User: The target is the pilus assembly protein HicB: MVERLFLLRQWGTVIVPYSYFKEMDMKVTVIMEKASDGYYSCFVEEDLPGFGLAGYGDTAESAKEDMMKAYEEIKEMQAEEGKEVPELEFSYKYDMQSFFNYFSFLNVTKVAELAGINASLMRQYTSGVTTAGQKQYDKIRVAVERISKELSAATF

The starting minibinder is: QLSEEELEGVFHAGRYAYRQFQRIVSEAREAGIPVDEAKAADLQRRIEALIAAPPPERAPLFRVIFRLLARDLPEVPR

Predicted starting complex, target first:
Amino acid sequence: MVERLFLLRQWGTVIVPYSYFKEMDMKVTVIMEKASDGYYSCFVEEDLPGFGLAGYGDTAESAKEDMMKAYEEIKEMQAEEGKEVPELEFSYKYDMQSFFNYFSFLNVTKVAELAGINASLMRQYTSGVTTAGQKQYDKIRVAVERISKELSAATF
Amino acid sequence: QLSEEELEGVFHAGRYAYRQFQRIVSEAREAGIPVDEAKAADLQRRIEALIAAPPPERAPLFRVIFRLLARDLPEVPR
Repeated sequence: MVERLFLLRQWGTVIVPYSYFKEMDMKVTVIMEKASDGYYSCFVEEDLPGFGLAGYGDTAESAKEDMMKAYEEIKEMQAEEGKEVPELEFSYKYDMQSFFNYFSFLNVTKVAELAGINASLMRQYTSGVTTAGQKQYDKIRVAVERISKELSAATF
Repeated sequence: QLSEEELEGVFHAGRYAYRQFQRIVSEAREAGIPVDEAKAADLQRRIEALIAAPPPERAPLFRVIFRLLARDLPEVPR
């Protein structure tokens, strides 16, 4: 593992200590998906220094909670040993099944209509009978962005 | 030890766990950092047990494995 990180070379004889960089957030992508066994999993796609992160559960929410609990436990363990775990900034990439399981308050048919996806085909995606291609994921992303914007602008 | 073909048949999160184990051990050995071979062997057995476990039993195994990866295997500086 080489990408990383003390600067072995530098200018003159000064090397910045590892602890000087420990407060930087590391952006990571969590892959959220429904496994073939009917359970949900998530895991951090990027290689982390000396550990990995994953979660497993009977819902997308419980899988995410499992991973976050593991992350907090690793941070506590490493702090007790005087080691540093990077602070992580998570973003989440969902498959169709995990997305609608996690955001279970969304009406699947209505989101499909907004995205321009045939409702029967959308049901195939959310049941796992058929796997969506990138074009269909792009349609969902646009629809969700629009929903998010309209909700954010709404008031009571 | 699982072959590449066997790993491709493993559920994705189980395959992830196995590959993270392989990566961390390999990076430590390439850096010349000692790996406690008894702990590595035990962790490999736990990951293989996770892979074989029925779905309801997987979540507690996942949490243990990733804690042990962080605790029992060396960290290679970046």

Advisor: All structures and outcomes here are computed predictions, not measurements.

User: Is the binder's F66L variant predicted to improve on the starting design?

Advisor: No, it is a predicted step backward. Phe66 lies against target Gly52 and Ala54, while leucine meets Leu53 and Ala54. Binder Tyr16 also loses a hydrogen bond to the target's Val44 backbone, though no single change clearly explains the drop.

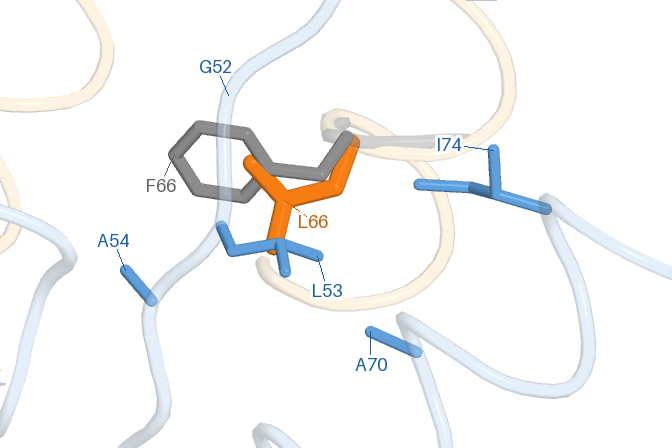
F66L, with the old side chain gray, the new one orange, and target residues including Gly52, Leu53 and Ala54 blue. Here and below, any dashes link polar atoms that lie close in one sampled model; only those that persist from model to model count as bonds in the text.

User: With A13S, is binding predicted to drop?

Advisor: No, it is predicted to stay level. Both side chains only graze target Ser41 and Tyr56, so the hydroxyl seems to add little. Ala13 stays.

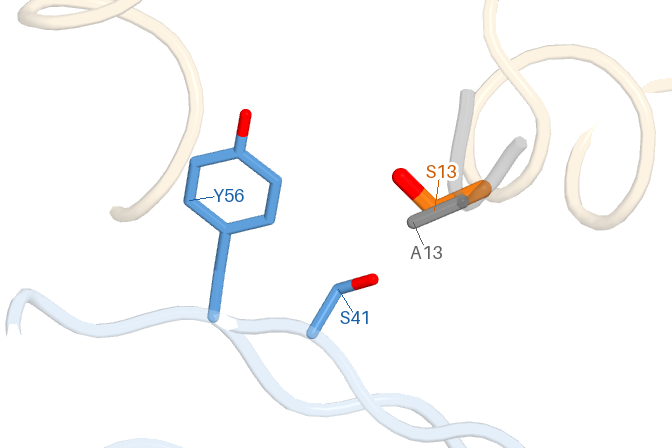
A13S beside target Ser41 and Tyr56.

User: Does A70E strengthen, weaken or preserve binding?

Advisor: It weakens it greatly, by this prediction. Binder Ala70 touches target Ile74, and its backbone hydrogen-bonds to Gln78. The variant cannot be placed reliably, perhaps because a charge suits this largely nonpolar patch poorly.

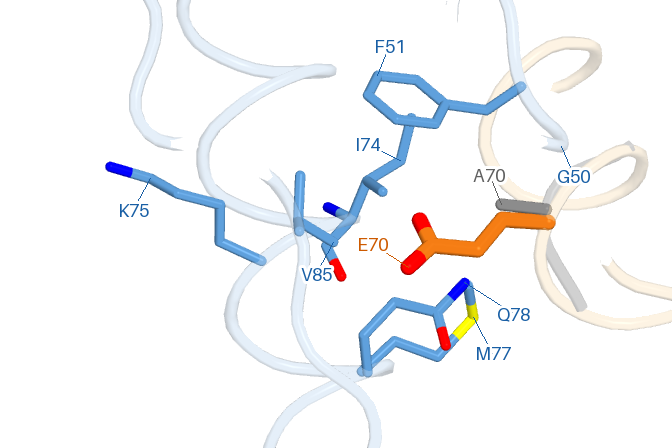
A70E overlaid on the earlier pose, near target Phe51, Ile74 and Gln78.

User: Tell me plainly whether E27F helps or harms.

Advisor: It harms predicted binding badly, leaving the pose uncertain. Binder Glu27 has no consistent target partner, so contacts do not explain this.

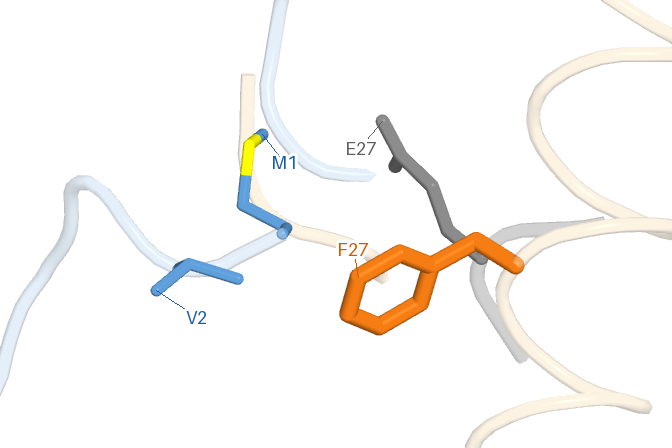
E27F overlaid on the earlier pose, near target Met1 and Val2.

User: Which way does affinity move with R58G/A59G?

Advisor: Sharply downward in the prediction, with no dependable pose. Arg58 forms a salt bridge with target Asp37 and both hydrogen-bonds to and rests against Tyr56, which binder Ala59 only brushes. Glycines remove these side chains and may loosen helix 4, but neither substitution can be blamed alone.

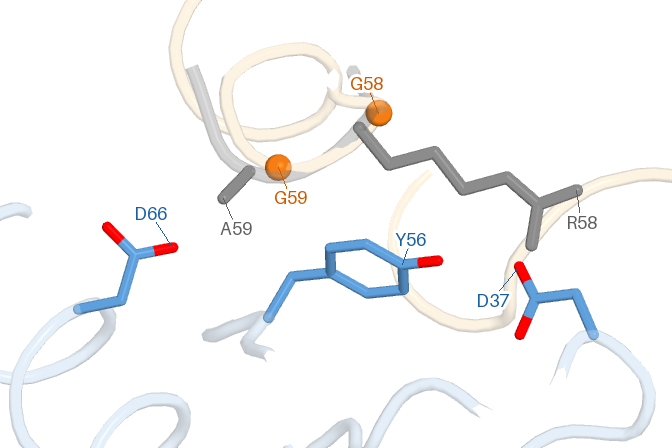
R58G/A59G with target Asp37, Tyr56 and Asp66.

User: Is R58V predicted to improve on the current lead?

Advisor: No, it is a large predicted setback, with no convincing placement. Valine presumably lacks the reach and charge to engage target Asp37 and Tyr56 as arginine does.

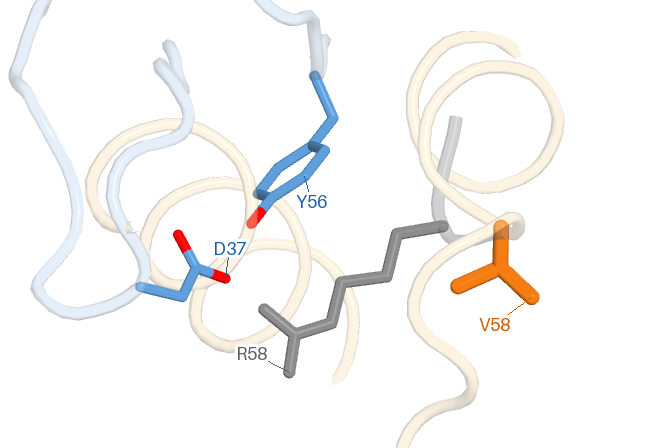
R58V overlaid on the earlier pose, near target Asp37 and Tyr56.

User: Assume R23V is introduced. Is binding predicted to drop?

Advisor: Yes, it is predicted to drop steeply. Arg23, in helix 2, pairs with target Asp47 and hydrogen-bonds to the Leu48 and Phe51 backbones. Valine holds no lasting contact, and binder Ile24 loses target Gly50 and Phe51. A short, beta-branched residue may suit this helical site poorly.

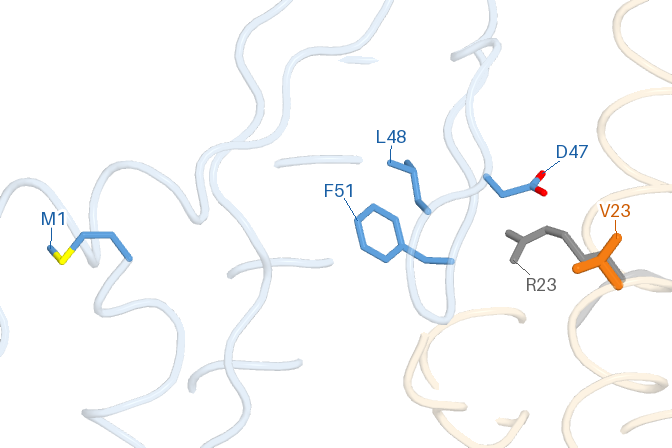
R23V with target Asp47, Leu48 and Phe51.

User: What is your best estimate for E27Y/A59M?

Advisor: Much weaker predicted binding. Neither original residue makes much contact, and the variant has no trustworthy pose, so the cause is unclear and could involve either substitution.

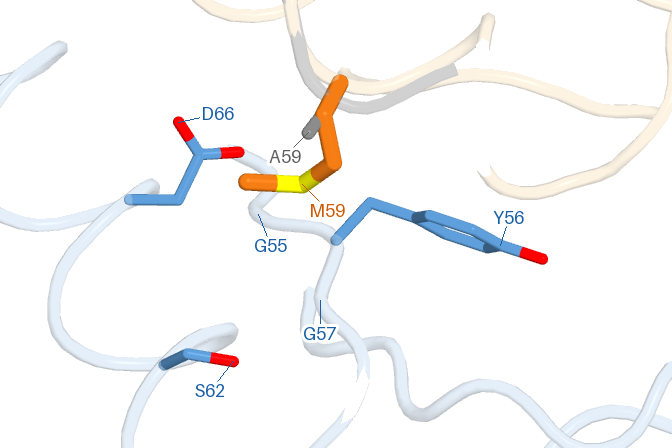
A59M overlaid on the earlier pose, near target Tyr56, Ser62 and Asp66.

User: Does R63E help or harm?

Advisor: It harms modelled binding severely. Arg63 forms a salt bridge with target Asp66 and lies against the target's Lys69 and Ala70. Glutamate yields no reliable pose, plausibly because target Asp66 and Glu73 repel it.

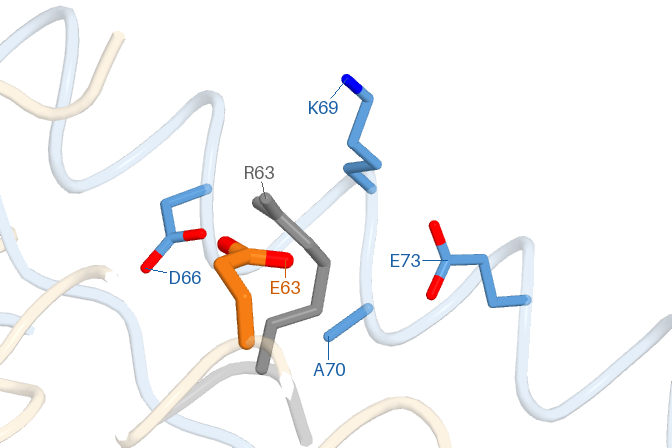
R63E overlaid on the earlier pose, near target Asp66, Lys69 and Glu73.

User: Where does affinity go with R78E?

Advisor: Far downward, as computed. The binder's terminal Arg78 rests on target Pro49, while glutamate finds no stable partner. That loss hardly explains so large a fall.

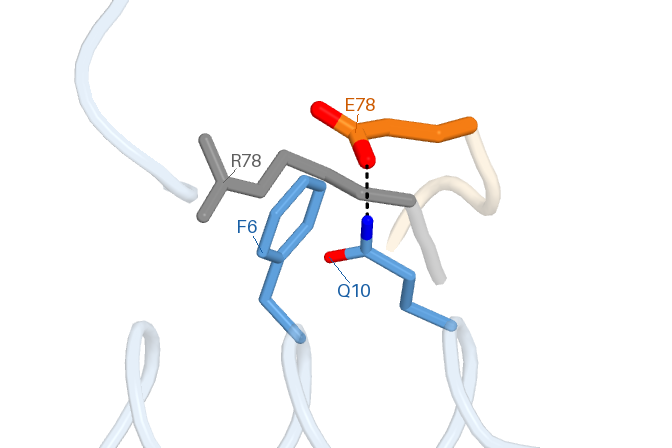
R78E with the old binder overlaid on the new pose, near target Phe6 and Gln10.

User: Is H12P predicted to beat the current lead?

Advisor: Yes, it is a predicted improvement and becomes the current lead. His12 hydrogen-bonds to target Glu33 and touches Phe43. Proline gives up that bond and nestles against Glu33 and Ser41. The binder's Ala13 backbone gains a hydrogen bond to target Ser41, and binder Pro55 reaches target Tyr56, although Tyr16 loses its bond to target Val44. Proline often suits a helix's first turn and may seat helix 2 better against the target strand.

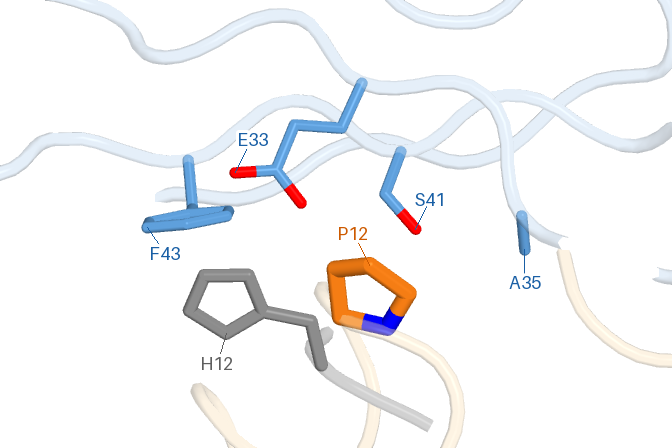
H12P with target Glu33, Ser41 and Phe43.

User: If R58E is added, is binding predicted to drop?

Advisor: Yes, a large drop is predicted. Glutamate loses arginine's hold on target Asp37 and Tyr56, the binder shifts, and its Pro55 leaves target Asp37, Tyr39 and Tyr56. Together with the valine design, this suggests Arg58 anchors this end of helix 4.

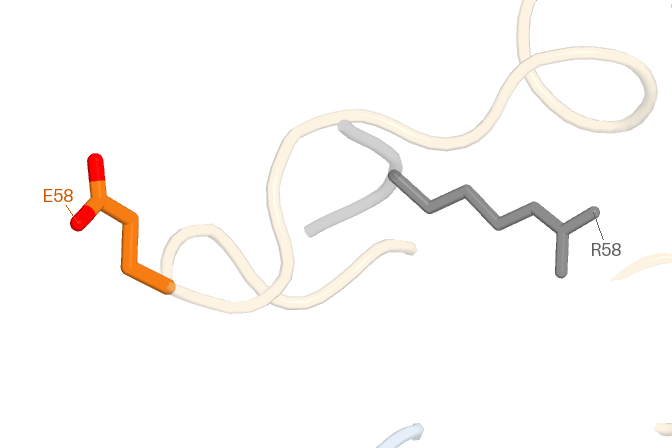
R58E with the old binder overlaid on the new pose and no target residue close enough to draw.

User: Would I24M/F66L strengthen, weaken or preserve binding?

Advisor: It strengthens it, by this prediction, and both substitutions carry forward. Binder position 24 moves from target Phe51 to Gly50, and position 66 trades target Gly52 for Leu53 while keeping Ala54. Binder Phe62 gains target Gly55, while Arg23 loses its bond to target Phe51. Since F66L alone fares worse in the starting design, leucine may depend on Met24 or Pro12, or Met24 may outweigh its cost.

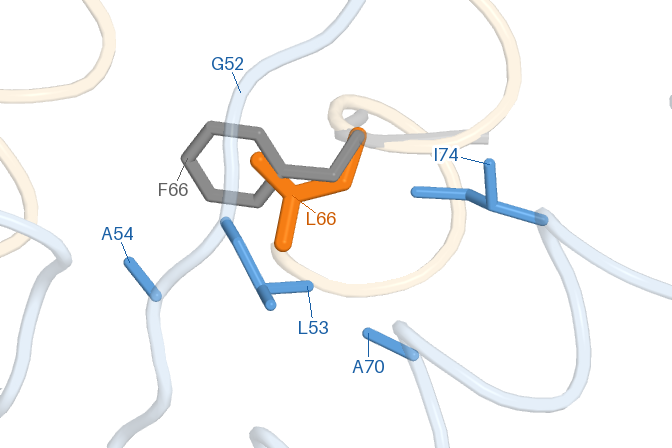
F66L with target Gly52, Leu53 and Ala54.

User: Plainly, does R15K help or harm?

Advisor: Neither, really, in the prediction. Arg15 only skims target Glu33 and lysine makes no regular contact, so little seems at stake. Arg15 stays.

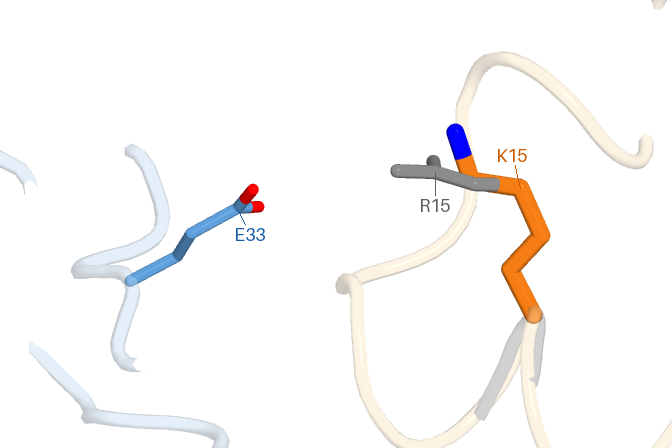
R15K beside target Glu33.

User: Which direction does affinity take with A70F?

Advisor: Predicted affinity stays about where it is, and the binder keeps Ala70. In the current lead, alanine touches target Phe51. Phenylalanine adds Ile74, Met77, Glu81, Lys83 and Val85, so there is evidently room for a ring, but the contacts do not explain why it brings no gain.

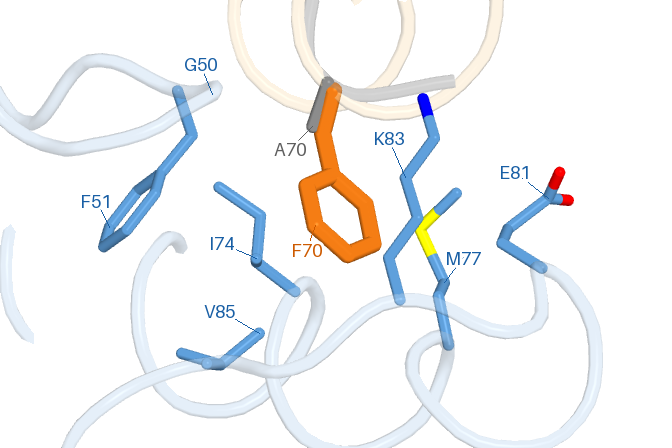
A70F among target Phe51, Ile74, Met77 and Val85.

User: Is R67A predicted to be an improvement?

Advisor: No, it is predicted to be roughly equal, so Arg67 stays. Alanine gives up the salt bridge to target Glu73 and scarcely reaches Met77, suggesting that this charge pair contributes little.

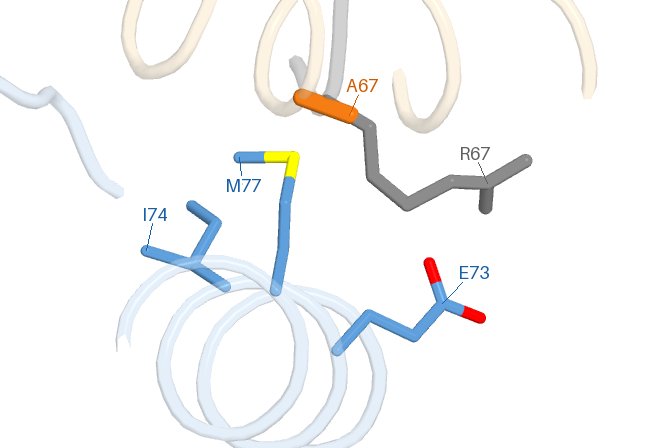
R67A with target Glu73, Ile74 and Met77.

User: Suppose R23M is introduced. Is binding predicted to fall?

Advisor: No, it is predicted to hold level, and Arg23 is kept. Methionine loses the salt bridge and only brushes target Asp47, while binder Gln20 swaps a hydrogen bond to Asp47 for contact with target Gly52. Compared with valine, this suggests that length or helix compatibility matters more than charge, though the surrounding designs differ.

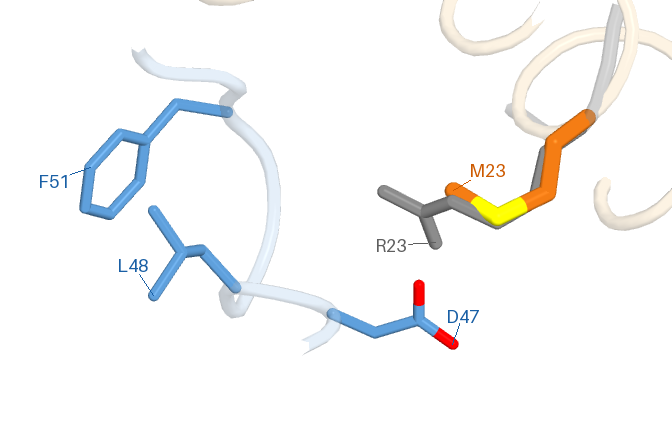
R23M with target Asp47, Leu48 and Phe51.

User: By your estimate, does F62L strengthen, weaken or preserve binding?

Advisor: It strengthens predicted binding and joins the current lead. Leucine keeps phenylalanine's contacts with target Ala54 and Gly55. Binder Ala59, Arg63 and Arg67 now lean on target Tyr56, Glu73 and Met77 respectively, though some other packing is lost. The smaller side chain may let helix 4 settle more snugly.

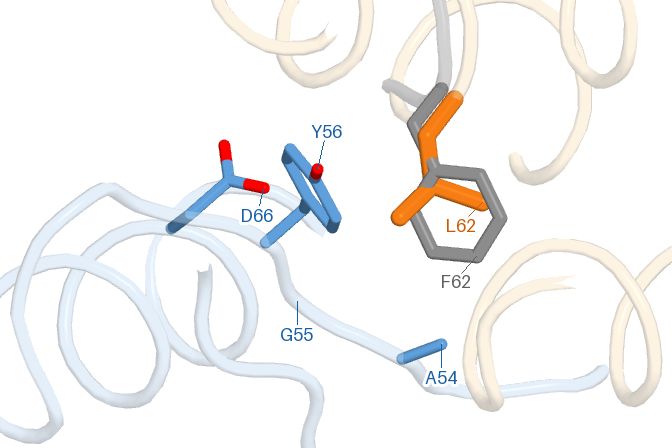
F62L with target Ala54, Gly55 and Tyr56.

User: Which design ranks best overall?

Advisor: H12P/I24M/F62L/F66L, predicted to bind far better than the start: QLSEEELEGVFPAGRYAYRQFQRMVSEAREAGIPVDEAKAADLQRRIEALIAAPPPERAPLLRVILRLLARDLPEVPR

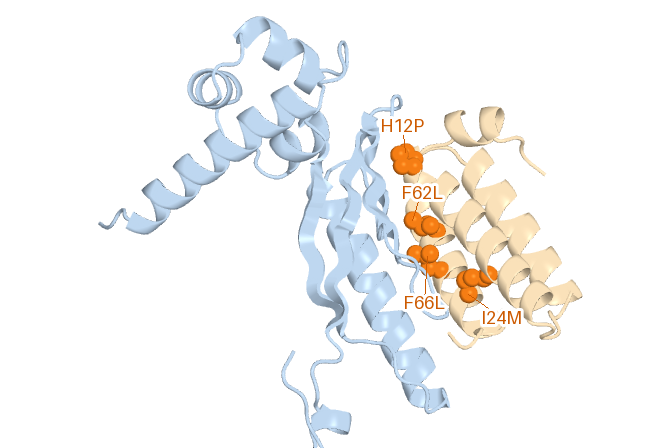
The final complex, with the target pale blue, the binder pale orange, and side chains that differ from the start as orange spheres.

User: What does this target want from a binder?

Advisor: The predictions favor nonpolar packing along the target's Gly50 to Tyr56 stretch, with positive charges facing nearby acids. On the binder, that means Arg58 for target Asp37 and Tyr56, and Arg63 for target Asp66 and Glu73. They favor proline at binder position 12, leucine at 62, and Met24 together with Leu66. Binder Tyr16 covers target Phe43 and hydrogen-bonds to the Leu53 backbone, though no substitution tests it. Binder position 23 appears to need a long side chain, while 13, 15 and 67 tolerate the changes tried.

The predictions argue against replacing the binder's Arg58, and against glutamate at 63, 70 or 78, valine at 23, or phenylalanine at 27. Extra contact alone, as with Phe70, need not raise predicted affinity.